# Pairing with a strand and covering a helix on an AsnC-type protein

An exposed β-strand offers backbone hydrogen bonds to a partner that lies in register, while a helix beside it demands side chains matched to both its hydrocarbon and its charges. This site on the HTH asnC-type domain-containing protein from Candidatus Thorarchaeota posed both problems to a 72-residue minibinder. All structures and binding effects described here were computed, not measured.

Target sequence: MKLNSIRNASVGPETLNGKAKLDDLDLAILRELQEECRTPLQEIAERVGAAVSTVHYRVKRLEREGVIEGYHAKINPEKMDLEYITAIRVSADYASGYYSVIGDELAKIPGVWAVYLVLGDYDFLVLTRSKDREEFLKIIDNAIQVKGLKKTSTQVVAKLIKEDPRLVF

Starting binder: RDITPHFKTLAAAKAFAEAFLEEFRNDGERHDEVYEAEYEVEDLGGGLYRYSGYYYTDKGREFSIENFVQVN

Modelled complex:
């Protein structure tokens, strides 16, 4: 390996206030990994126009700095019979004193895959996925038991049009 | 993907919707007693219907759910 030919490309941007700064090479590597994380580094390097050792160093840095949080198989929910999807709008009772912990408690419920604190007529948007109505009822029962919860409004999803976890950059 | 339950007749779809809303009302694992429930059905066209339940409990909490059925 010729170290002189990859020296500047091996050194990524510095971290500022705990937030990584990404250059164009970092972004190109991330795009390749996001499409298929099992692509050999040699192939990624060819595609992004960099030495394999440079790509290896960049990937390790992106992992170490938390830009890459991990690797997961993308599982087809239909093949797992996980096709019952709901959106739950949750309102908290401010007078209860539990407002600050409700989101964390909702996030612990099996079958809940996203919890957002939102602004507007309700406080949290909760997304669930389960096998069927019966399993969903167990999820909503767990949610209703969260202290400080005042109201829920549930919409059962009629049609899945798009779910894509990949970021655009 | 279409996840909505499909039925050949409106009568079958309504029966399903009413059973679902009543099951949600009577879920025995809920700690609150539902003292009032309101049910709505809305024709969205093309055989698609939205059915909704609104439930009010003895502990001052409110729950609602809406779902869809398709008549083909």
């Amino acid at each position: 390996m010729k170290l002189n030919s990859i020296r500047n490309a091996s050194v990524g941007p510095e971290t500022l206030n705990g937030k990584a700064k990404l250059d164009d090479l970092d972004l190109a590597i991330l795009r390749e990994l996001q499409e298929e994380c099992r692509t050999p580094l040699q192939e990624i390097a060819e595609r992004v126009g960099a030495a394999v050792s440079t790509v290896h160093y960049r990937v390790k840095r992106l992992e170490r700095e938390g830009v890459i949080e991990g690797y997961h198989a993308k599982i087809n929910p239909e093949k797992m019979d996980l096709e019952y999807i709901t959106a739950i709008r949750v309102s908290a009772d401010y007078a209860s004193g539990y407002y600050s912990v409700i989101g964390d408690e909702l996030a612990k419920i099996p079958g809940v895959w996203a919890v957002y604190l939102v602004l507007g007529d309700y406080d949290f948007l909760v997304l669930t996925r389960s096998k069927d109505r019966e399993e969903f009822l167990k999820i909503i029962d767990n949610a209703i038991q969260v202290k400080g919860l005042k109201k829920t409004s549930t919409q059962v999803v009629a049609k899945l049009i798009k779910e894509d976890p990949r970021l655009v950059f | 993907r279409d996840i909505t339950p499909h039925f050949k007749t409106l009568a079958a779809a309504k029966a399903f919707a009413e059973a679902f809303l009543e099951e949600f009302r009577n879920d025995g694992e809920r700690h609150d007693e539902v003292y009032e429930a309101e049910y709505e059905v809305e024709d969205l066209g093309g055989g698609l219907y939205r059915y909704s339940g609104y439930y009010y409990t003895d502990k001052g909490r409110e729950f609602s759910i809406e779902n869809f059925v398709q008549v083909n």

The binder's third strand paired with target residues Lys150 to Val156. Its first helix faced the target helix spanning Arg133 to Gln145, and its N-terminal loop ran alongside target Ala158 to Leu160. Each round mutated the incumbent, the best design up to that point.

## Round 1: E62D

Binder Glu62, in the third strand, paired with the backbone of target Lys150 and Thr152 and formed a salt bridge with Lys151. The E62D variant looked like a worse binder than the incumbent in the prediction and was dropped. No reliable pose emerged, so any cost of aspartate's shorter reach remained an inference.

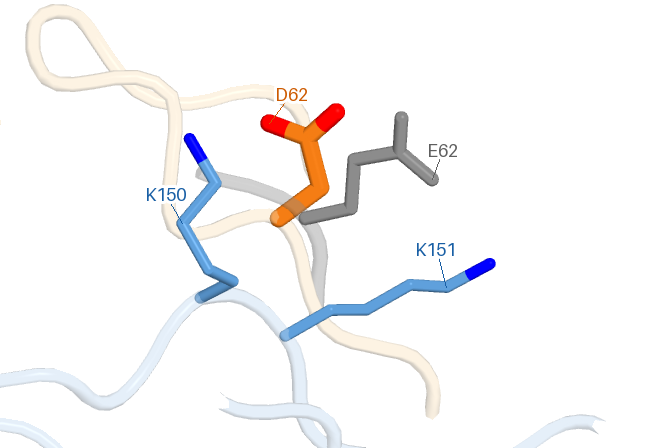
E62D beside target Lys150 and Lys151, with the old side chain gray, the new one orange and target residues blue. Throughout, dashed lines are the polar contacts of just the one model drawn; the text goes by what most predictions agree on, which may be fewer bonds.

## Round 2: E66K

Further along, binder Glu66 paired with target Thr154 and Val156 and rested against Gln155. For E66K, predicted binding deteriorated, and glutamate stayed. The variant could not be placed with confidence; positive charge may have been unwelcome there.

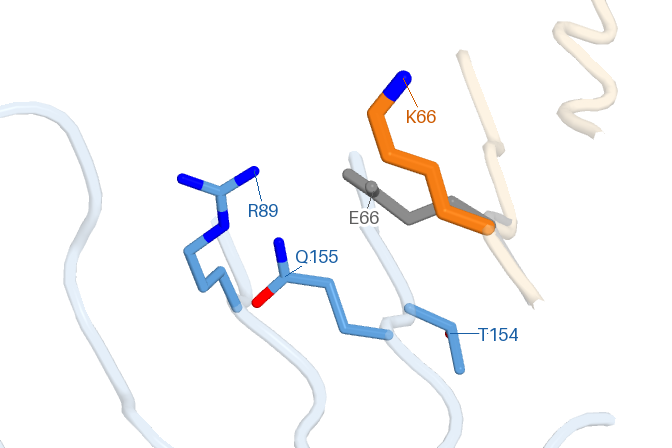
E66K with target Arg89, Thr154 and Gln155.

## Round 3: F16Y

Phe16, in the binder's first helix, only grazed target Arg133. The F16Y variant was predicted to associate more readily than the incumbent and replaced it. Tyr16 lay against Arg133 and made a backbone hydrogen bond to it. Elsewhere, binder Ile3 gained target Ile85 and Val157, and binder Glu29 bonded to target Gln145. The benefit may therefore have come from a resettling of the interface more than from the hydroxyl itself.

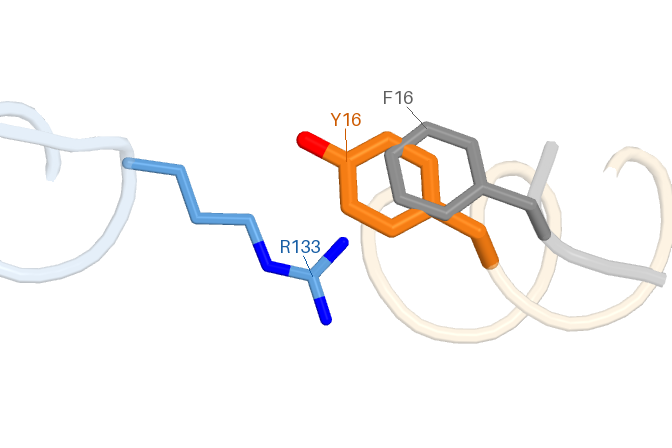
F16Y beside target Arg133.

## Round 4: N67K

Asn67, in the binder's third strand, leaned on target Val156. When N67K was tried, modelled binding dropped sharply, and the mutation was discarded. No dependable pose was obtained, but a long, charged side chain plausibly suited this nonpolar neighbour poorly.

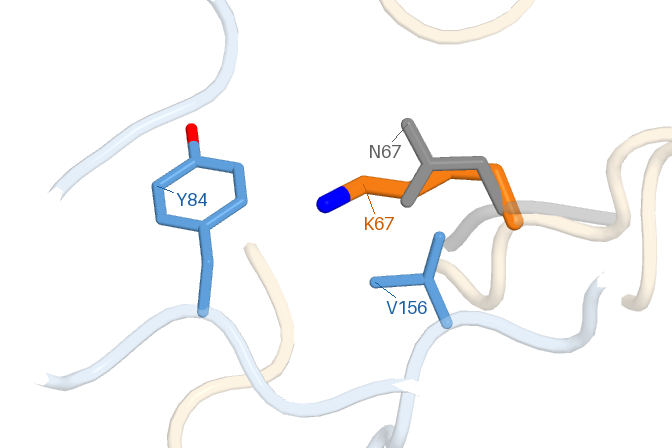
N67K with target Tyr84 and Val156.

## Round 5: D27V

Asp27, in the binder's helix, held its negative charge close to that of target Asp141. In predicted binding, D27V far outperformed the incumbent and was carried forward. Val27 nestled against target Leu137, Ile140 and Asp141. Binder Phe24 gained target Phe136, and binder His31 reached target Asp141 and Ile144, although binder Glu29 and Arg30 let go of target Gln145 and Ile144, respectively. Valine probably both relieved repulsion and covered hydrophobic surface.

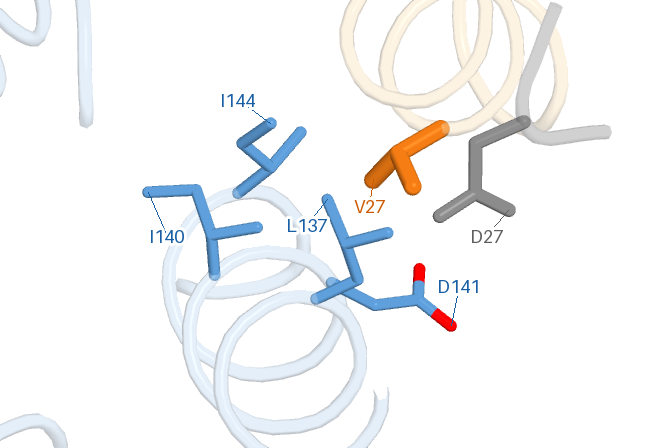
D27V among target Leu137, Ile140, Asp141 and Ile144.

## Round 6: A19D

Ala19, on the same binder helix, scarcely reached target Arg133. The modelled A19D variant looked like a better binder and became the incumbent. Asp19 formed a salt bridge with Arg133, the likely source of the gain. A carboxylate thus seemed useful opposite arginine, having been a liability opposite aspartate.

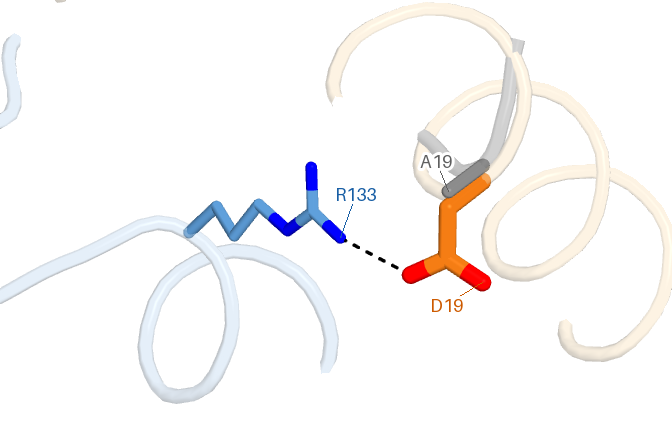
A19D beside target Arg133.

## Round 7: E62D

E62D recurred in the updated binder, where Glu62 still formed its salt bridge with target Lys151. Predicted binding again deteriorated, and Glu62 was retained. Asp62 kept the strand pairing and touched Lys151 but lost the salt bridge. Binder Val27, Arg61 and Phe63 also lost contacts with target Ile140, Leu149 and Ile144, respectively. Aspartate, generally a poor strand former, may have loosened the surrounding fit.

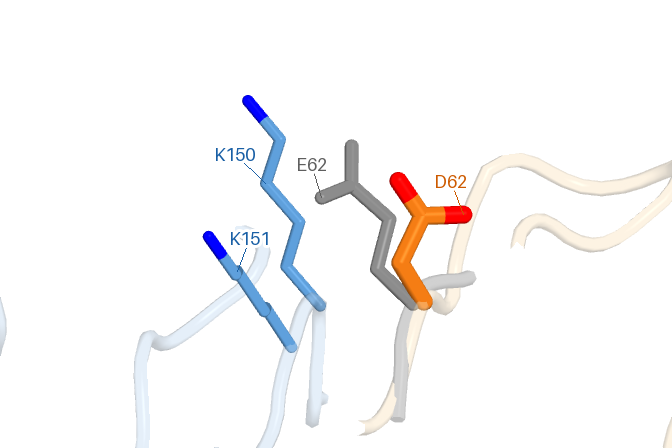
E62D with target Lys150 and Lys151.

## Round 8: R1K and T4M

In the binder's N-terminal loop, Arg1 formed salt bridges with target Glu78 and Glu83, while the Thr4 side chain bonded to the backbone of target Ala158. The R1K and T4M variant was expected to associate less readily than the incumbent and was set aside. Lys1 kept the salt bridges but no longer lay against Glu78, and Met4 traded the side-chain hydrogen bond for packing. Binder Ile3 and Glu66 also parted from target Glu83 and Gln155, respectively. Either mutation could have been responsible.

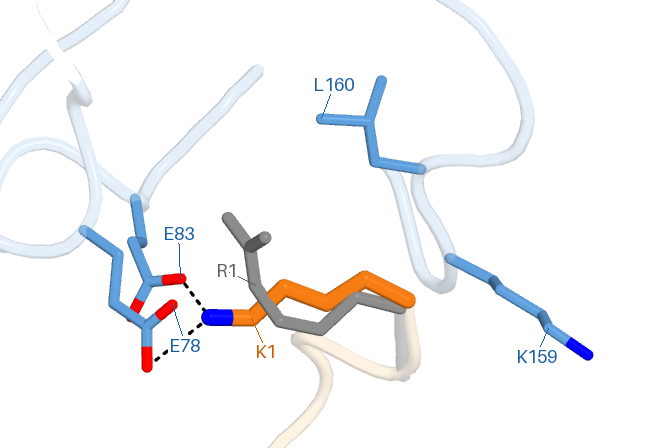
R1K with target Glu78, Glu83, Lys159 and Leu160.

## Round 9: F68E

Phe68, in the binder's third strand, rested on target Ala158. When F68E was tried, computed binding held roughly steady, and the incumbent stood. Glu68 only brushed Ala158, while binder Phe20 gained target Val156. The ring's contact appeared dispensable or readily offset.

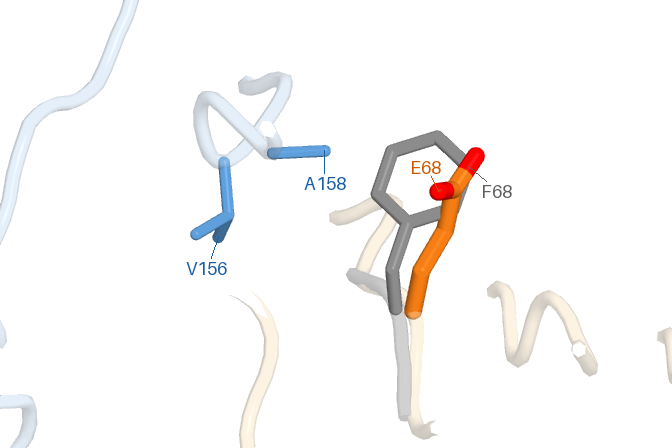
F68E near target Val156 and Ala158.

## Round 10: I3L and G28I

Binder loop residue Ile3 contacted target Glu83, Ile85, Val157 and Ala158, whereas Gly28 in the binder's helix hardly met target Ile144. Together, I3L and G28I outperformed the incumbent in predicted binding, and both were kept. Leu3 exchanged Val157 for target Leu160, and binder Thr4 swapped its side-chain hydrogen bond to Ala158 for packing. Ile28 still only grazed Ile144. Better loop packing or a steadier helix without glycine could have helped, but neither mutation was tested alone.

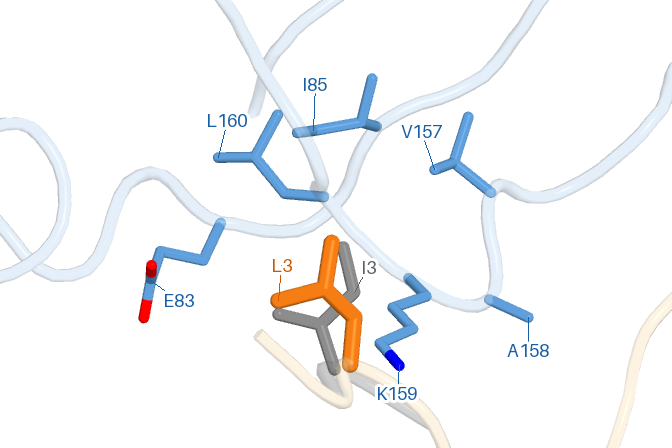
I3L among target Glu83, Ile85, Val157, Ala158 and Leu160.

## Round 11: E23D and E66D

Glu23, in the binder's helix, formed a salt bridge with target Arg133 and touched Leu137; binder Glu66 lay against target Gln155. The modelled E23D and E66D variant looked neither better nor worse than the incumbent and was not adopted. Asp23 lost the salt bridge but kept Leu137, and Asp66 preserved its position's contacts. Binder Asp19 may have been partner enough for Arg133, although opposing effects could not be excluded.

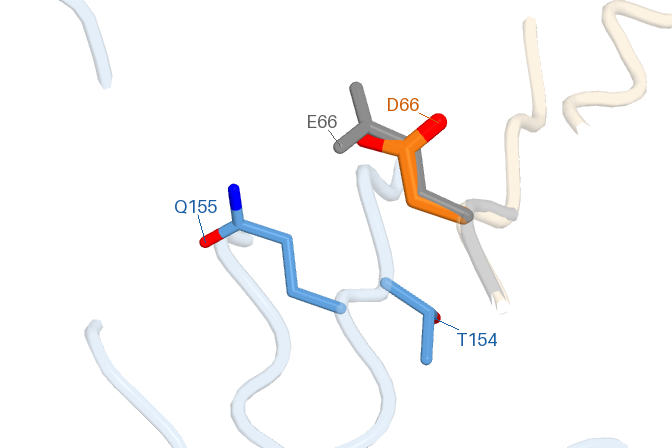
E66D with target Thr154 and Gln155.

## Round 12: R30W

Arg30, in the binder's helix, by now formed a salt bridge with target Asp141. For R30W, predicted binding persisted essentially unchanged, and arginine stayed. Trp30 found no lasting target contact, suggesting that the bridge contributed little, as is common for ion pairs exposed to water.

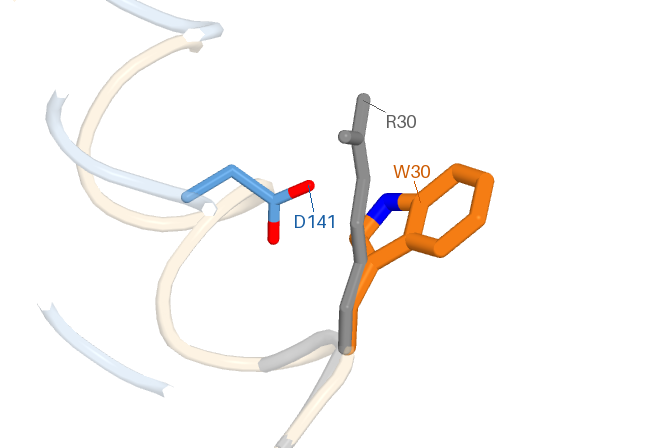
R30W near target Asp141.

## Round 13: F68E

F68E was repeated on the newer incumbent, whose Phe68 still touched target Ala158. The variant was predicted to associate about as readily and was not retained. Glu68 again skimmed Ala158, while binder Glu66 gained a hydrogen bond to target Gln155. Once more, the ring seemed unnecessary.

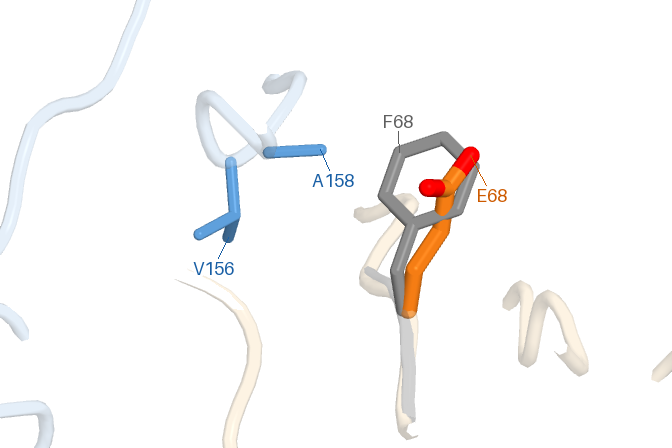
F68E with target Val156 and Ala158.

## Round 14: D2M

Asp2, in the binder's loop, made only glancing contact with target Ala158 and Lys159. With D2M, modelled binding held about level, leaving the incumbent in place. Met2 lay along Lys159, and binder Thr4 gained a backbone hydrogen bond with Ala158. The contacts did not explain why these additions brought no benefit.

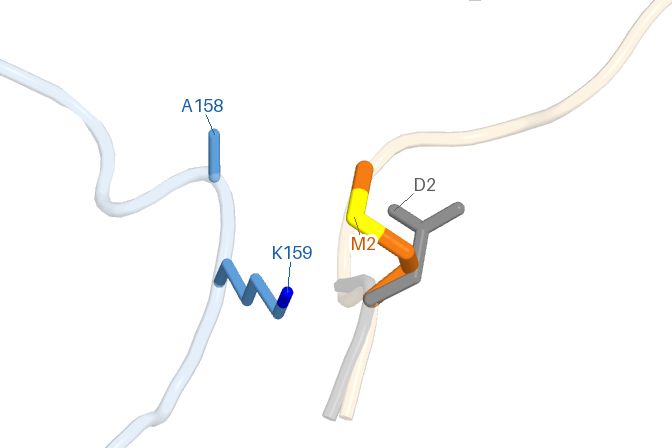
D2M beside target Ala158 and Lys159.

## Round 15: E62Y

E62Y put an aromatic ring where binder Glu62 had offered a carboxylate to target Lys151. Its predicted binding paralleled that of the incumbent, which was kept. Tyr62 maintained the strand pairing and rested against Lys151 without a salt bridge. Loss of that bridge alone therefore seemed an inadequate account of E62D; side-chain reach and strand preference fitted both substitutions better.

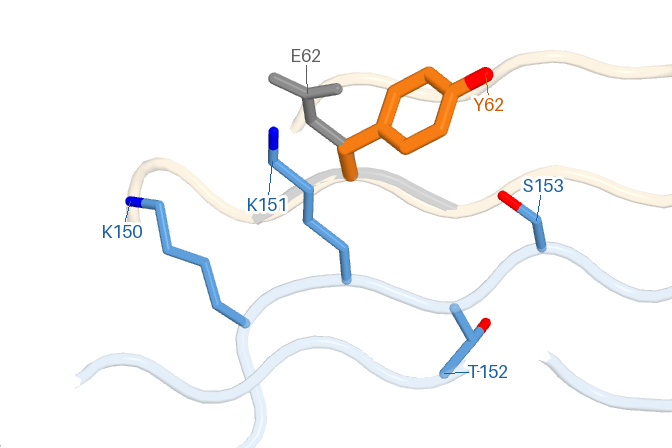
E62Y with target Lys150, Lys151, Thr152 and Ser153.

## Round 16: R30N

R30N replaced the binder arginine paired with target Asp141 by a short, neutral amide. In the prediction, the variant looked about as good a binder as the incumbent, which remained. Asn30 scarcely reached Asp141, again implying that this salt bridge mattered little.

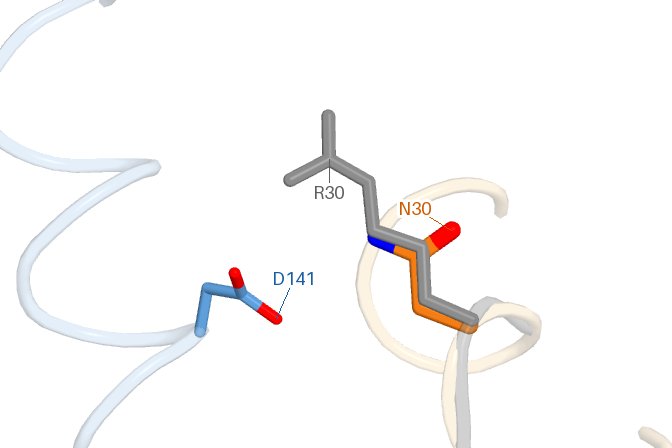
R30N near target Asp141.

## The design carrying I3L, F16Y, A19D, D27V and G28I

The best design was the incumbent from round 10, predicted to bind far better than the start through a confidently modelled interface.

Final sequence: RDLTPHFKTLAAAKAYAEDFLEEFRNVIERHDEVYEAEYEVEDLGGGLYRYSGYYYTDKGREFSIENFVQVN

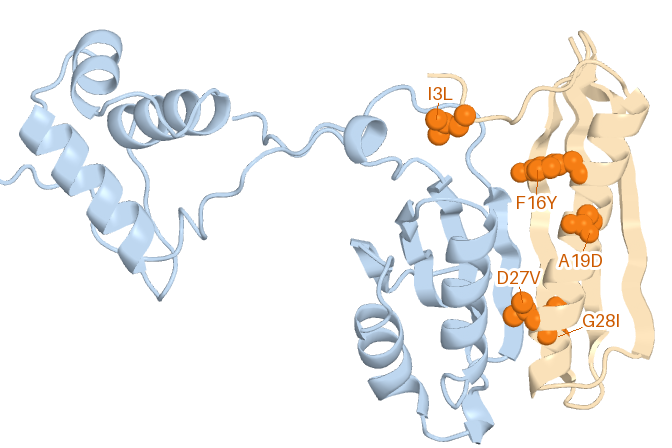
The whole final complex, with the target pale blue, the binder pale orange and side chains that differ from the start as orange spheres.

## What the predictions favored

The predictions favored a binder strand paired with target Lys150 to Val156 through positions 62, 64 and 66. Position 62 accepted glutamate or tyrosine, and position 66 appeared to accept either acid. Aspartate at 62 and lysine at 66 or, especially, 67 were the substitutions to avoid.

Along the binder's helix, they favored Tyr16 and an acid at 19 beside target Arg133, followed by nonpolar side chains at 20, 24 and 27 over target Phe136, Leu137 and Ile140. Replacing the acid at 27, next to target Asp141, with valine gave the largest predicted gain.

In the binder's loop, Arg1 with Thr4 was preferred to lysine with methionine, and Leu3 was favored in combination with helical Ile28. Binder positions 2, 30 and 68 tolerated the mutations tried, so a contact gained or lost there said little about predicted binding.